Q: The target is a maltose/galactoside acetyltransferase domain-containing protein from Parabacteroides.

Target sequence: MKEINNYQRFLSGEYCNYLDAEVLEMIVKTQKCLSVLNDITTTEKERKEILSKMLGSIGIHSSIGYNFTCQCGKHIFIGEKTIINNNCTMMDENHIHIGDRVRLLAKKHKNTRPYIECKKGVNLIND

Starting 90-residue minibinder: MSFEGFREILLRAFELLMENLVENGKLPPDKAEYMIYLFEKIVIEGSASEEELKELINMLKKIGDKHPKQKRTVDLFIEAITFVFKPNNQ

Co-folded model of the target and the binder:
Amino acid sequence: MKEINNYQRFLSGEYCNYLDAEVLEMIVKTQKCLSVLNDITTTEKERKEILSKMLGSIGIHSSIGYNFTCQCGKHIFIGEKTIINNNCTMMDENHIHIGDRVRLLAKKHKNTRPYIECKKGVNLIND
Amino acid sequence: MSFEGFREILLRAFELLMENLVENGKLPPDKAEYMIYLFEKIVIEGSASEEELKELINMLKKIGDKHPKQKRTVDLFIEAITFVFKPNNQ
């Protein structure tokens, strides 16, 4: 049986050593990207640039609304002409694949903010 | 993760670093306590002055200069506290 390293434990939501430089570096980088993405002064051109840097991929004419958050960013792959509404949370411990021309409304839960949660690889294809 | 959760993870990681340095005789315990106090003011409370931020950064730089094995982690903490720092007034 292969031991799960500390980064894999972080991705799975298990207890991990946050003093690990790889985990700490990823957390800091992702939070910096999210901060810029969600700043009200950030232009749409800058948002597209930040999304391309933070996410695994994002196609042309796709958009993500305000107050977006995710765990890793690099495990999110979005096609073209896809619209993700405001207040979306993507728990991308595993890969999240969203296809072209998808319209995602944030899932509403009682007494909580709407969010999208994925624990394992998910493919969302529209068309 | 939330920005609040991110800040809590930073504090726990910083406390582990301080504990490790004290246990290995690389940092006096009272100095470690002061560094944690400054870290909490910067990262959790949001009440630190620019002078307090600079003080913690200088202390961290000295640790990284003296202990190469800790340099990468120390530099990440300097980056993190600089990123989260909010000027205390207005």
């Amino acid at each position: 049986m292969k031991e799960i390293n500390n980064y894999q434990r972080f991705l799975s939501g298990e207890y991990c050593n946050y003093l690990d430089a790889e985990v700490l570096e990823m957390i800091v980088k992702t939070q910096k990207c999210l901060s810029v993405l969600n700043d009200i002064t950030t232009t749409e051109k800058e948002r597209k640039e930040i999304l391309s840097k933070m996410l695994g991929s994002i196609g042309i004419h796709s958009s993500i609304g305000y107050n977006f958050t995710c765990q890793c960013g690099k495990h999110i792959f979005i096609g073209e002409k896809t619209i993700i509404n405001n207040n979306c949370t993507m728990m991308d411990e595993n890969h999240i694949h969203i296809g072209d021309r998808v319209r995602l409304l944030a899932k509403k839960h009682k007494n909580t903010r709407p969010y999208i949660e994925c624990k394992k690889g998910v493919n969302l294809i529209n068309d | 993760m939330s920005f609040e959760g991110f800040r809590e993870i930073l504090l726990r990681a910083f406390e582990l670093l301080m504990e490790n340095l004290v246990e290995n005789g690389k940092l006096p315990p009272d100095k470690a306590e002061y560094m944690i106090y400054l870290f909490e003011k910067i990262v959790i409370e949001g009440s630190a002055s620019e002078e307090e931020l600079k003080e913690l950064i200088n202390m961290l730089k000295k640790i990284g200069d003296k202990h190469p094995k800790q340099k990468r982690t120390v530099d990440l903490f300097i980056e993190a506290i600089t990123f989260v720092f909010k000027p205390n007034n207005q």

How does the binder sit?

A: All structures and binding outcomes here are computed, not measured. Binder M1 rests on target I27 and makes backbone hydrogen bonds to Q31, T69 and C70. On binder helix 1, F6 meets target I27, V28 and Q31, I9 and A13 meet target Y18, and L16 meets target L19.

On helix 4, R72, L76, F77, E79 and F83 follow the target's helix from A21 to S35. R72 forms a salt bridge with target E25, and E79 with target K32. This is our first incumbent, the design each variant is built from and compared with.

Q: F6→S + R72→K changes the ring on target I27, V28 and Q31 and the partner of target A21 and E25. Is that bad news for binding?

A: Yes, very bad news in the prediction. No reliable pose emerges, so contacts cannot explain it. Small, polar serine probably cannot replace the ring's packing, but neither substitution is isolated.

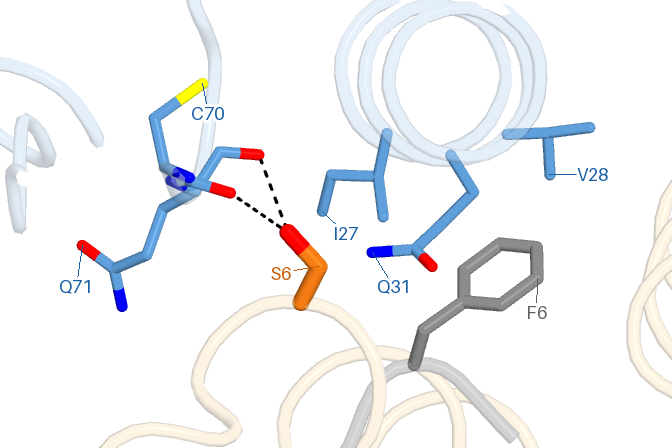
F6→S beside target I27, V28, Q31, C70 and Q71, with the old side chain gray, the new orange and target residues blue. Only one of the repeated predictions is pictured each time, with dashes for its possible hydrogen bonds; the description keeps to bonds found in a majority of the models.

Q: E79 touches target V28 and K32, and F83 covers target Q31, K32 and S35. Briefly: E79→D + F83→L and binding?

A: Predicted to impair it. D79 keeps the salt bridge but leaves V28, and L83 leaves S35, suggesting insufficient reach. The binder shifts, breaking M1's bonds to target T69 and C70.

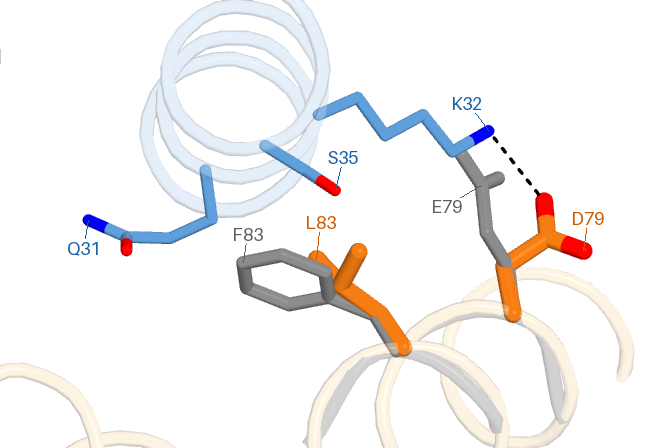
E79→D + F83→L near target Q31, K32 and S35, with the old binder overlaid on the new pose.

Q: S2, in the opening loop, grazes target Q31, while F83 spans target Q31, K32 and S35. After S2→H + F83→H, does the binder attach better?

A: No, it is predicted to attach less well. H2 has no lasting contact, H83 keeps only K32, and the shifted binder loses the same M1 bonds. Histidine may be too small or polar at 83.

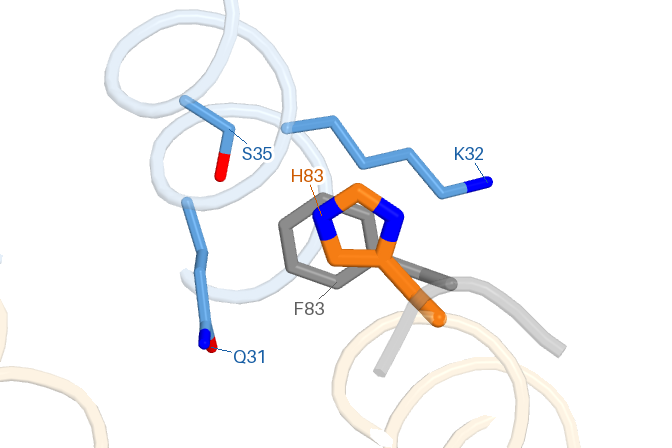
F83→H near target Q31, K32 and S35.

Q: S2→N + I9→Y + L16→Q alters residues beside target Q31, Y18 and L19, respectively. Is binding diminished?

A: No, predicted binding is about the same, and the incumbent stays. Y9 and Q16 hydrogen-bond to target Y18's backbone, Y9 also reaches target L24 and I27, and N2 meets target F10. The pose shifts, however, and losing M1's bonds to target T69 and C70 may offset these gains.

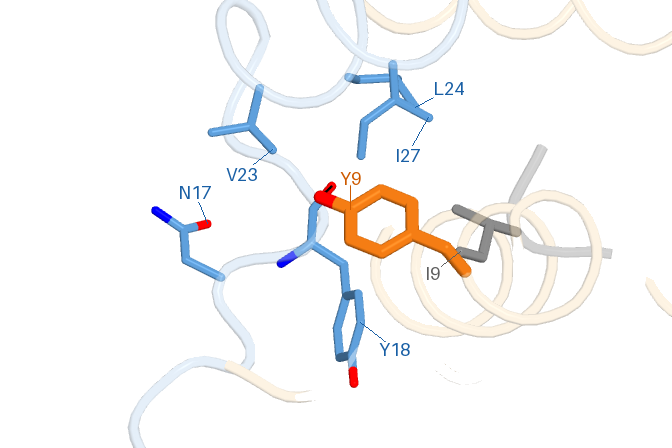
I9→Y among target N17, Y18, V23, L24 and I27.

Q: On helix 4, T73 brushes target L19 and A21, while V74 has no steady partner. Would T73→V + V74→S mature affinity?

A: No, predicted affinity stays flat, so neither is kept. V73 settles against A21, S74 stays off the target, and M1 loses its bond to target T69. Valine may add too little surface to matter.

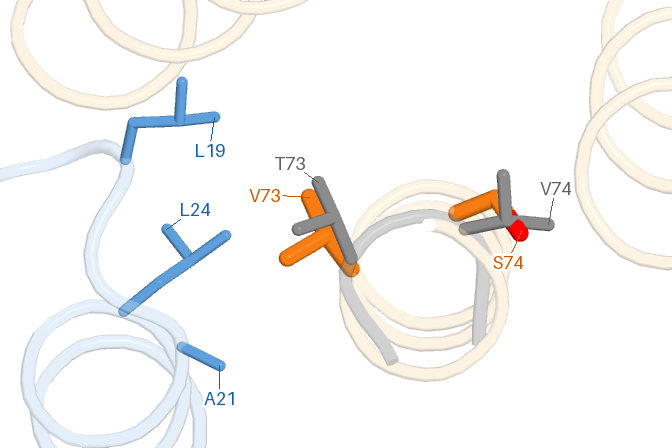
T73→V + V74→S near target L19, A21 and L24.

Q: F3 on helix 1 skims target Q31, and E79 holds target V28 and K32. Would F3→Y + E79→Y hurt the grip?

A: Yes, modelled binding weakens. Y3 finds target M91, while Y79 keeps both neighbours but trades the salt bridge for a hydrogen bond. Losing the charge may matter, as may a shift that breaks M1's bonds to target T69 and C70.

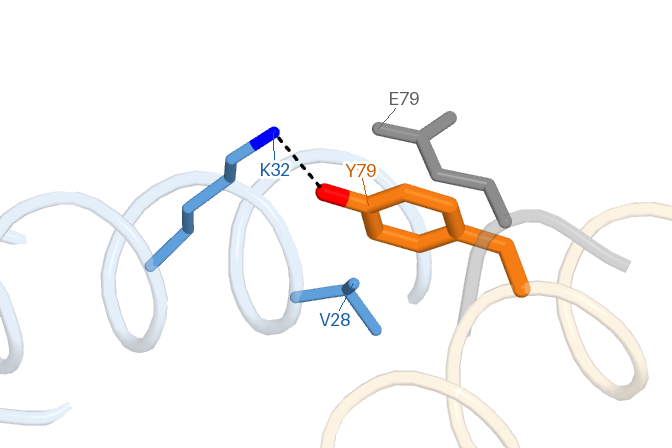
E79→Y beside target V28 and K32.

Q: Is L16→D + E79→Q bad news, given that L16 lies on target L19 and E79 on target V28 and K32?

A: Yes, bad news for predicted binding. D16 only brushes L19, Q79 only brushes K32, and those M1 bonds go again. Plausibly, a charge suits the target's leucine poorly, while neutral glutamine cannot form the salt bridge.

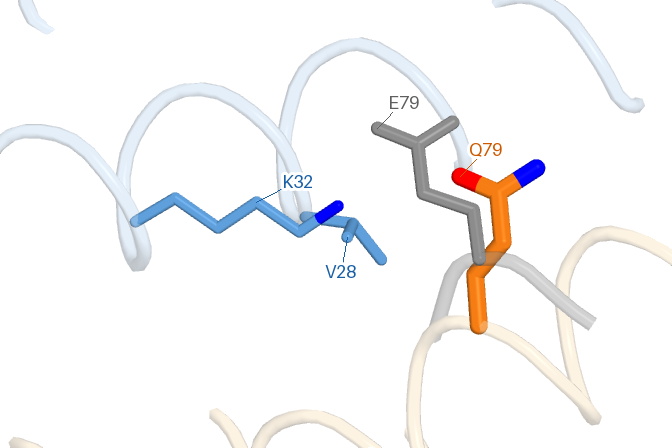
E79→Q beside target V28 and K32.

Q: E79→N + F83→I changes the pair covering target V28, Q31, K32 and S35. Its effect on binding?

A: Predicted to impair it severely. There is no trustworthy pose to interpret, though removing both charge and ring may undo this end of helix 4's interface.

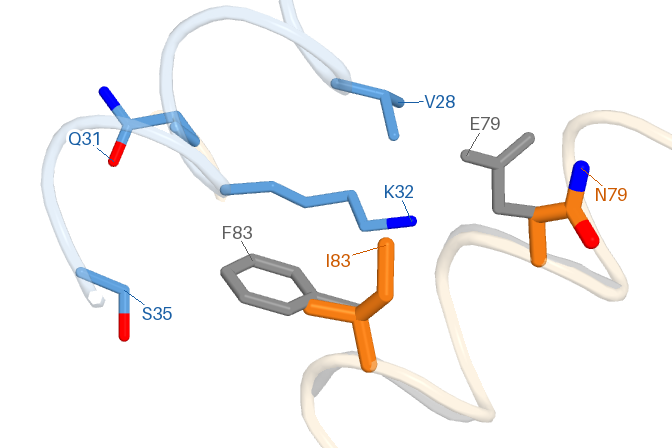
E79→N + F83→I overlaid on the earlier pose, near target V28, Q31, K32 and S35.

Q: M1 engages target I27, Q31, T69 and C70, F3 skims target Q31, and R72 meets target A21 and E25. Does M1→Y + F3→Y + R72→I attach better?

A: No, less well in the prediction. The binder moves, putting Y1 on target Y115 and Y3 on target T89 and Y115. I72 scarcely reaches A21 and cannot pair with E25. The new aromatic contacts apparently fail to repay the losses.

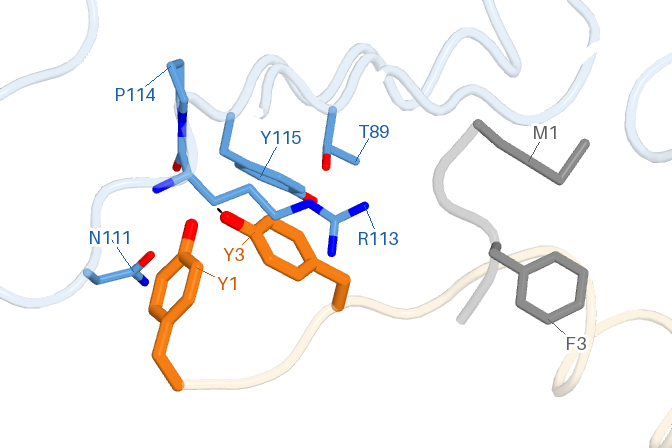
M1→Y + F3→Y near target T89, N111, R113, P114 and Y115, with the old binder overlaid on the new pose.

Q: With F3 lightly touching target Q31 and I9 against target Y18, does F3→A + I9→L diminish binding?

A: No, computed binding is about unchanged, and neither is kept. A3 still grazes Q31, and L9 adds target I27. The ring at 3 seems dispensable.

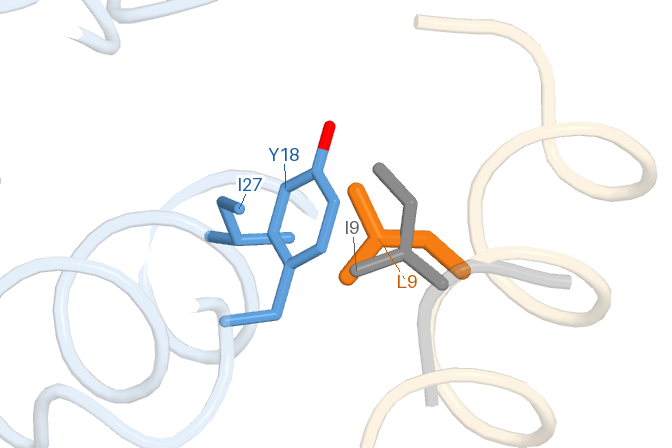
I9→L beside target Y18 and I27.

Q: S2 brushes target Q31, and L17 on helix 1 brushes target L19. Would S2→Y + L17→W count as affinity-maturing?

A: No, it erodes predicted affinity. W17 lies against L19, but Y2 finds no steady partner, M1 loses its bonds to target T69 and C70, and L76 leaves target A21. The added bulk may disturb the fit.

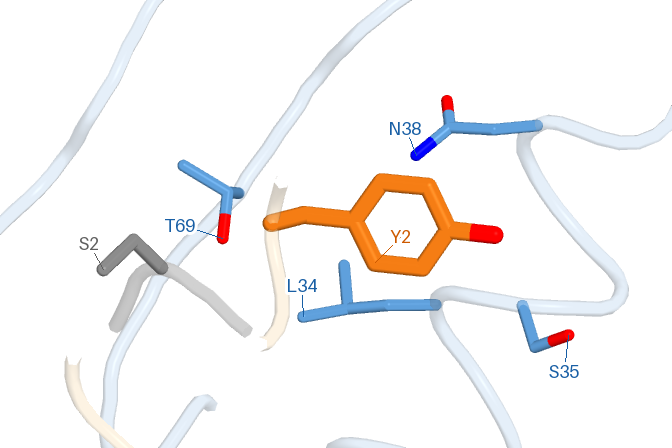
S2→Y near target L34, S35, N38 and T69, with the old binder overlaid on the new pose.

Q: G5 on helix 1 has no steady target contact, and L16 rests on target L19. Would G5→Q + L16→Q hurt the grip?

A: No, it improves the predicted grip, and both enter the incumbent. Q5 stays off the target and Q16 only grazes target N17 and L19, so contacts do not explain the gain. Replacing flexible glycine might steady the helix.

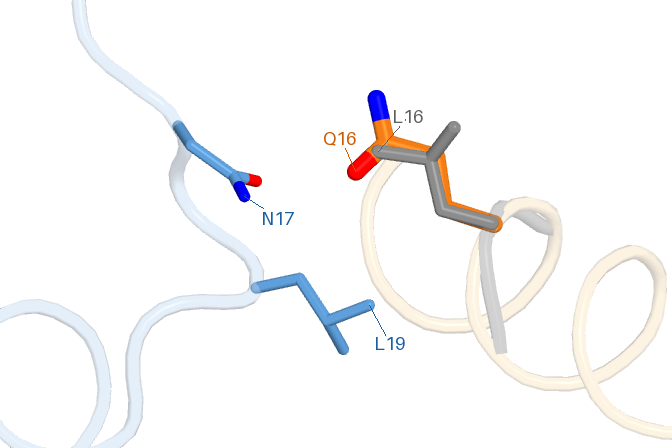
L16→Q beside target N17 and L19.

Q: I9 now touches target Y18 and I27, T73 skims target L19, A21 and L24, and L76 covers target A21, L24 and E25. Is I9→Y + T73→L + L76→I bad news?

A: No, good news for predicted binding, and all three carry forward. Y9 adds L24, L73 presses on L19 and A21, and I76 keeps its predecessor's partners. Binder R12 and Q16 also settle on target Y18. Fuller coverage of this hydrophobic patch probably helps, though no single substitution can take the credit.

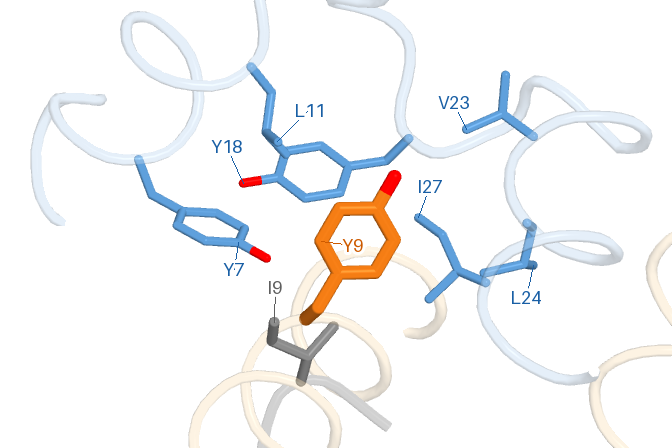
I9→Y among target Y7, L11, Y18, V23, L24 and I27.

Q: F6 sits on target I27, V28 and Q31, L73 on target L19 and A21, and helix 4's A80 on target V28. Briefly: F6→Y + L73→W + A80→S?

A: It impairs modelled binding. Y6 keeps the same partners, W73 adds target D20 and L24, and S80 nearly loses V28. New hydroxyls near that nonpolar valine, or tryptophan's bulk, may outweigh the extra contact.

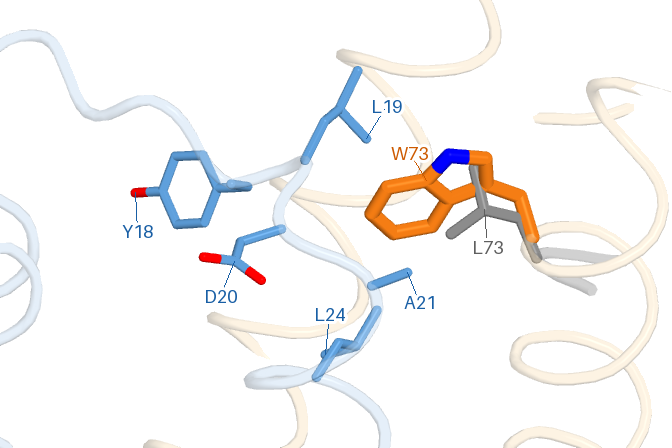
L73→W among target Y18, L19, D20, A21 and L24.

Q: R12 on helix 1 leans on target Y18, and R72 holds target A21 and E25. After R12→Y + R72→N, is attachment better?

A: No, predicted attachment is poorer. Y12 keeps Y18, but binder Q16 loses it, and N72 has no steady contact. Asparagine is probably too short to reach the target's helix.

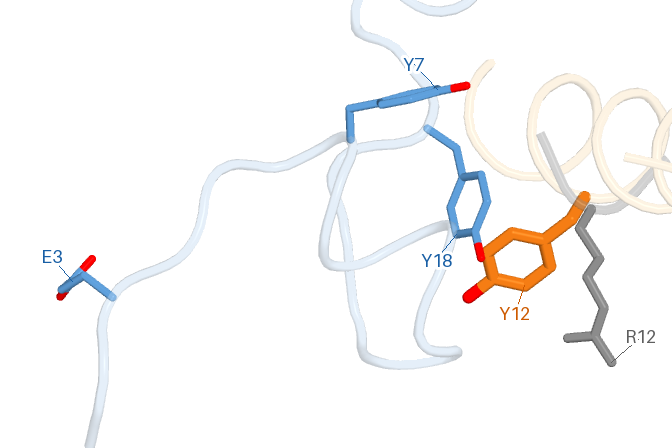
R12→Y near target E3, Y7 and Y18.

Q: A13 touches target Y18, while loop residue S47 has no lasting target contact. Is binding diminished with A13→L + S47→T?

A: No, predicted binding is enhanced, and both join the incumbent. L13 spans target Y18 and L19, and binder L17 and F77 close onto L19 too. Y9 gives up target Y18 and L24, and R12 also leaves Y18. With T47 still off the interface, better enclosure of L19 is the likelier explanation.

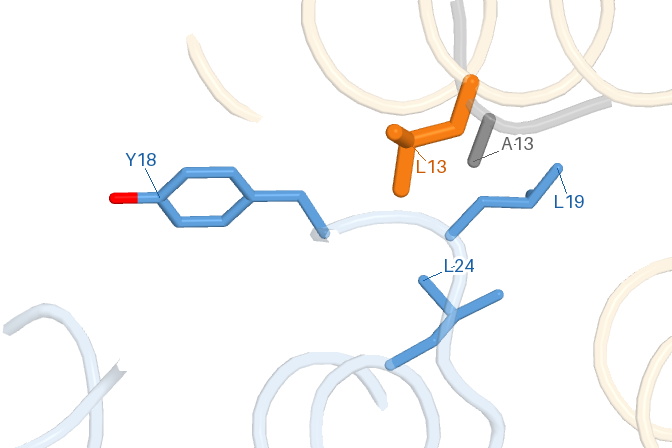
A13→L beside target Y18, L19 and L24.

Q: M1 lies on target I27 and Q71 and bonds to Q31, T69 and C70, while F6 covers target I27, V28 and Q31. Would M1→Q + F6→M hurt the grip?

A: Yes, predicted binding weakens greatly. Q1 makes no steady contact, and M6 misses V28. The surface around I27 seems to favor a nonpolar first residue and a broad ring, though their shares are unresolved.

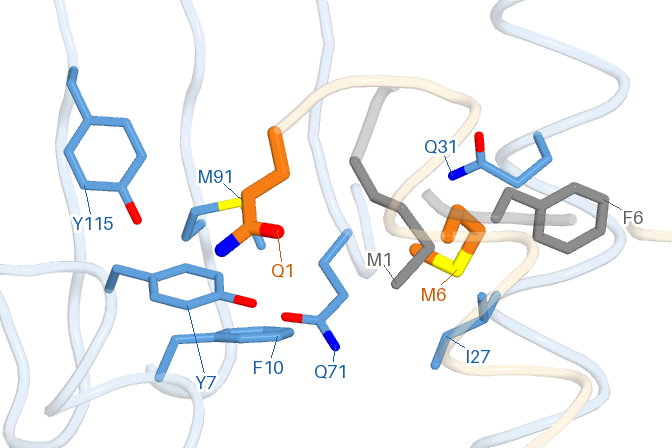
M1→Q + F6→M among target Y7, F10, I27, Q31, Q71, M91 and Y115.

Q: K66 on helix 3 has no steady target partner, and R72 meets target A21 and E25. Is K66→R + R72→K bad news?

A: Neither good nor bad in the prediction, so the incumbent stays. R66 remains off the target, and K72 keeps A21 without the salt bridge. That suggests the bridge is dispensable here, and points to F6→S as the likelier culprit in the earlier F6→S + R72→K design.

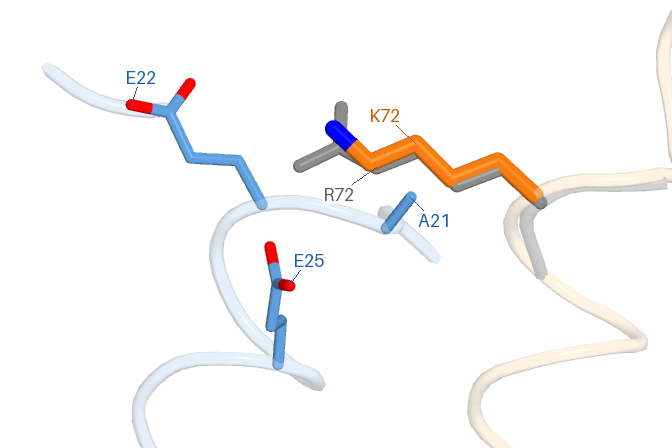
R72→K beside target A21, E22 and E25.

Q: Which design comes out best overall?

A: The one carrying G5→Q + I9→Y + A13→L + L16→Q + S47→T + T73→L + L76→I. It is predicted to bind far better than the start, with a confidently modelled interface.

Final sequence: MSFEQFREYLLRLFEQLMENLVENGKLPPDKAEYMIYLFEKIVIEGTASEEELKELINMLKKIGDKHPKQKRLVDIFIEAITFVFKPNNQ

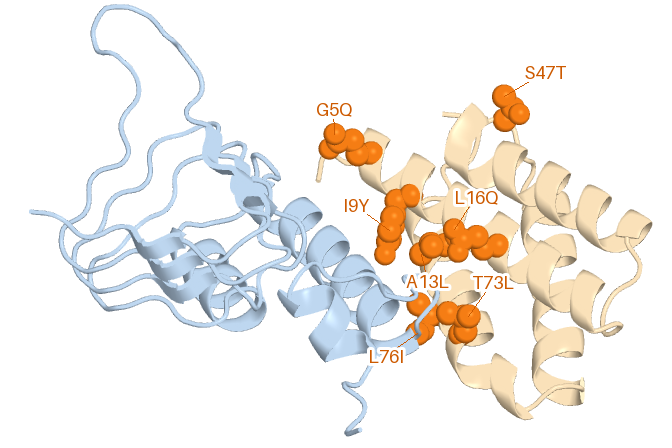
The final complex, with the target pale blue, the binder pale orange and side chains that differ from the start as orange spheres.

Q: What does this target want from a binder?

A: The predictions favor nonpolar coverage of target Y18, L19, A21, L24, I27 and V28. The binder supplies it through methionine at 1, with its backbone hydrogen bonds, rings at 6, 9 and 77, leucines at 13, 17 and 73, and isoleucine at 76. Around that core, they favor a long, positive side chain at 72, glutamate at 79 for target K32, and phenylalanine at 83 across target Q31, K32 and S35.

Substitutions come in groups, so individual preferences remain inferences. Still, the predictions argue against replacing M1 or F6, putting rings at 2 or short side chains at 72, shortening or neutralizing E79, and shrinking F83. They favor filling out the packing around target L19 while keeping those existing contacts in place.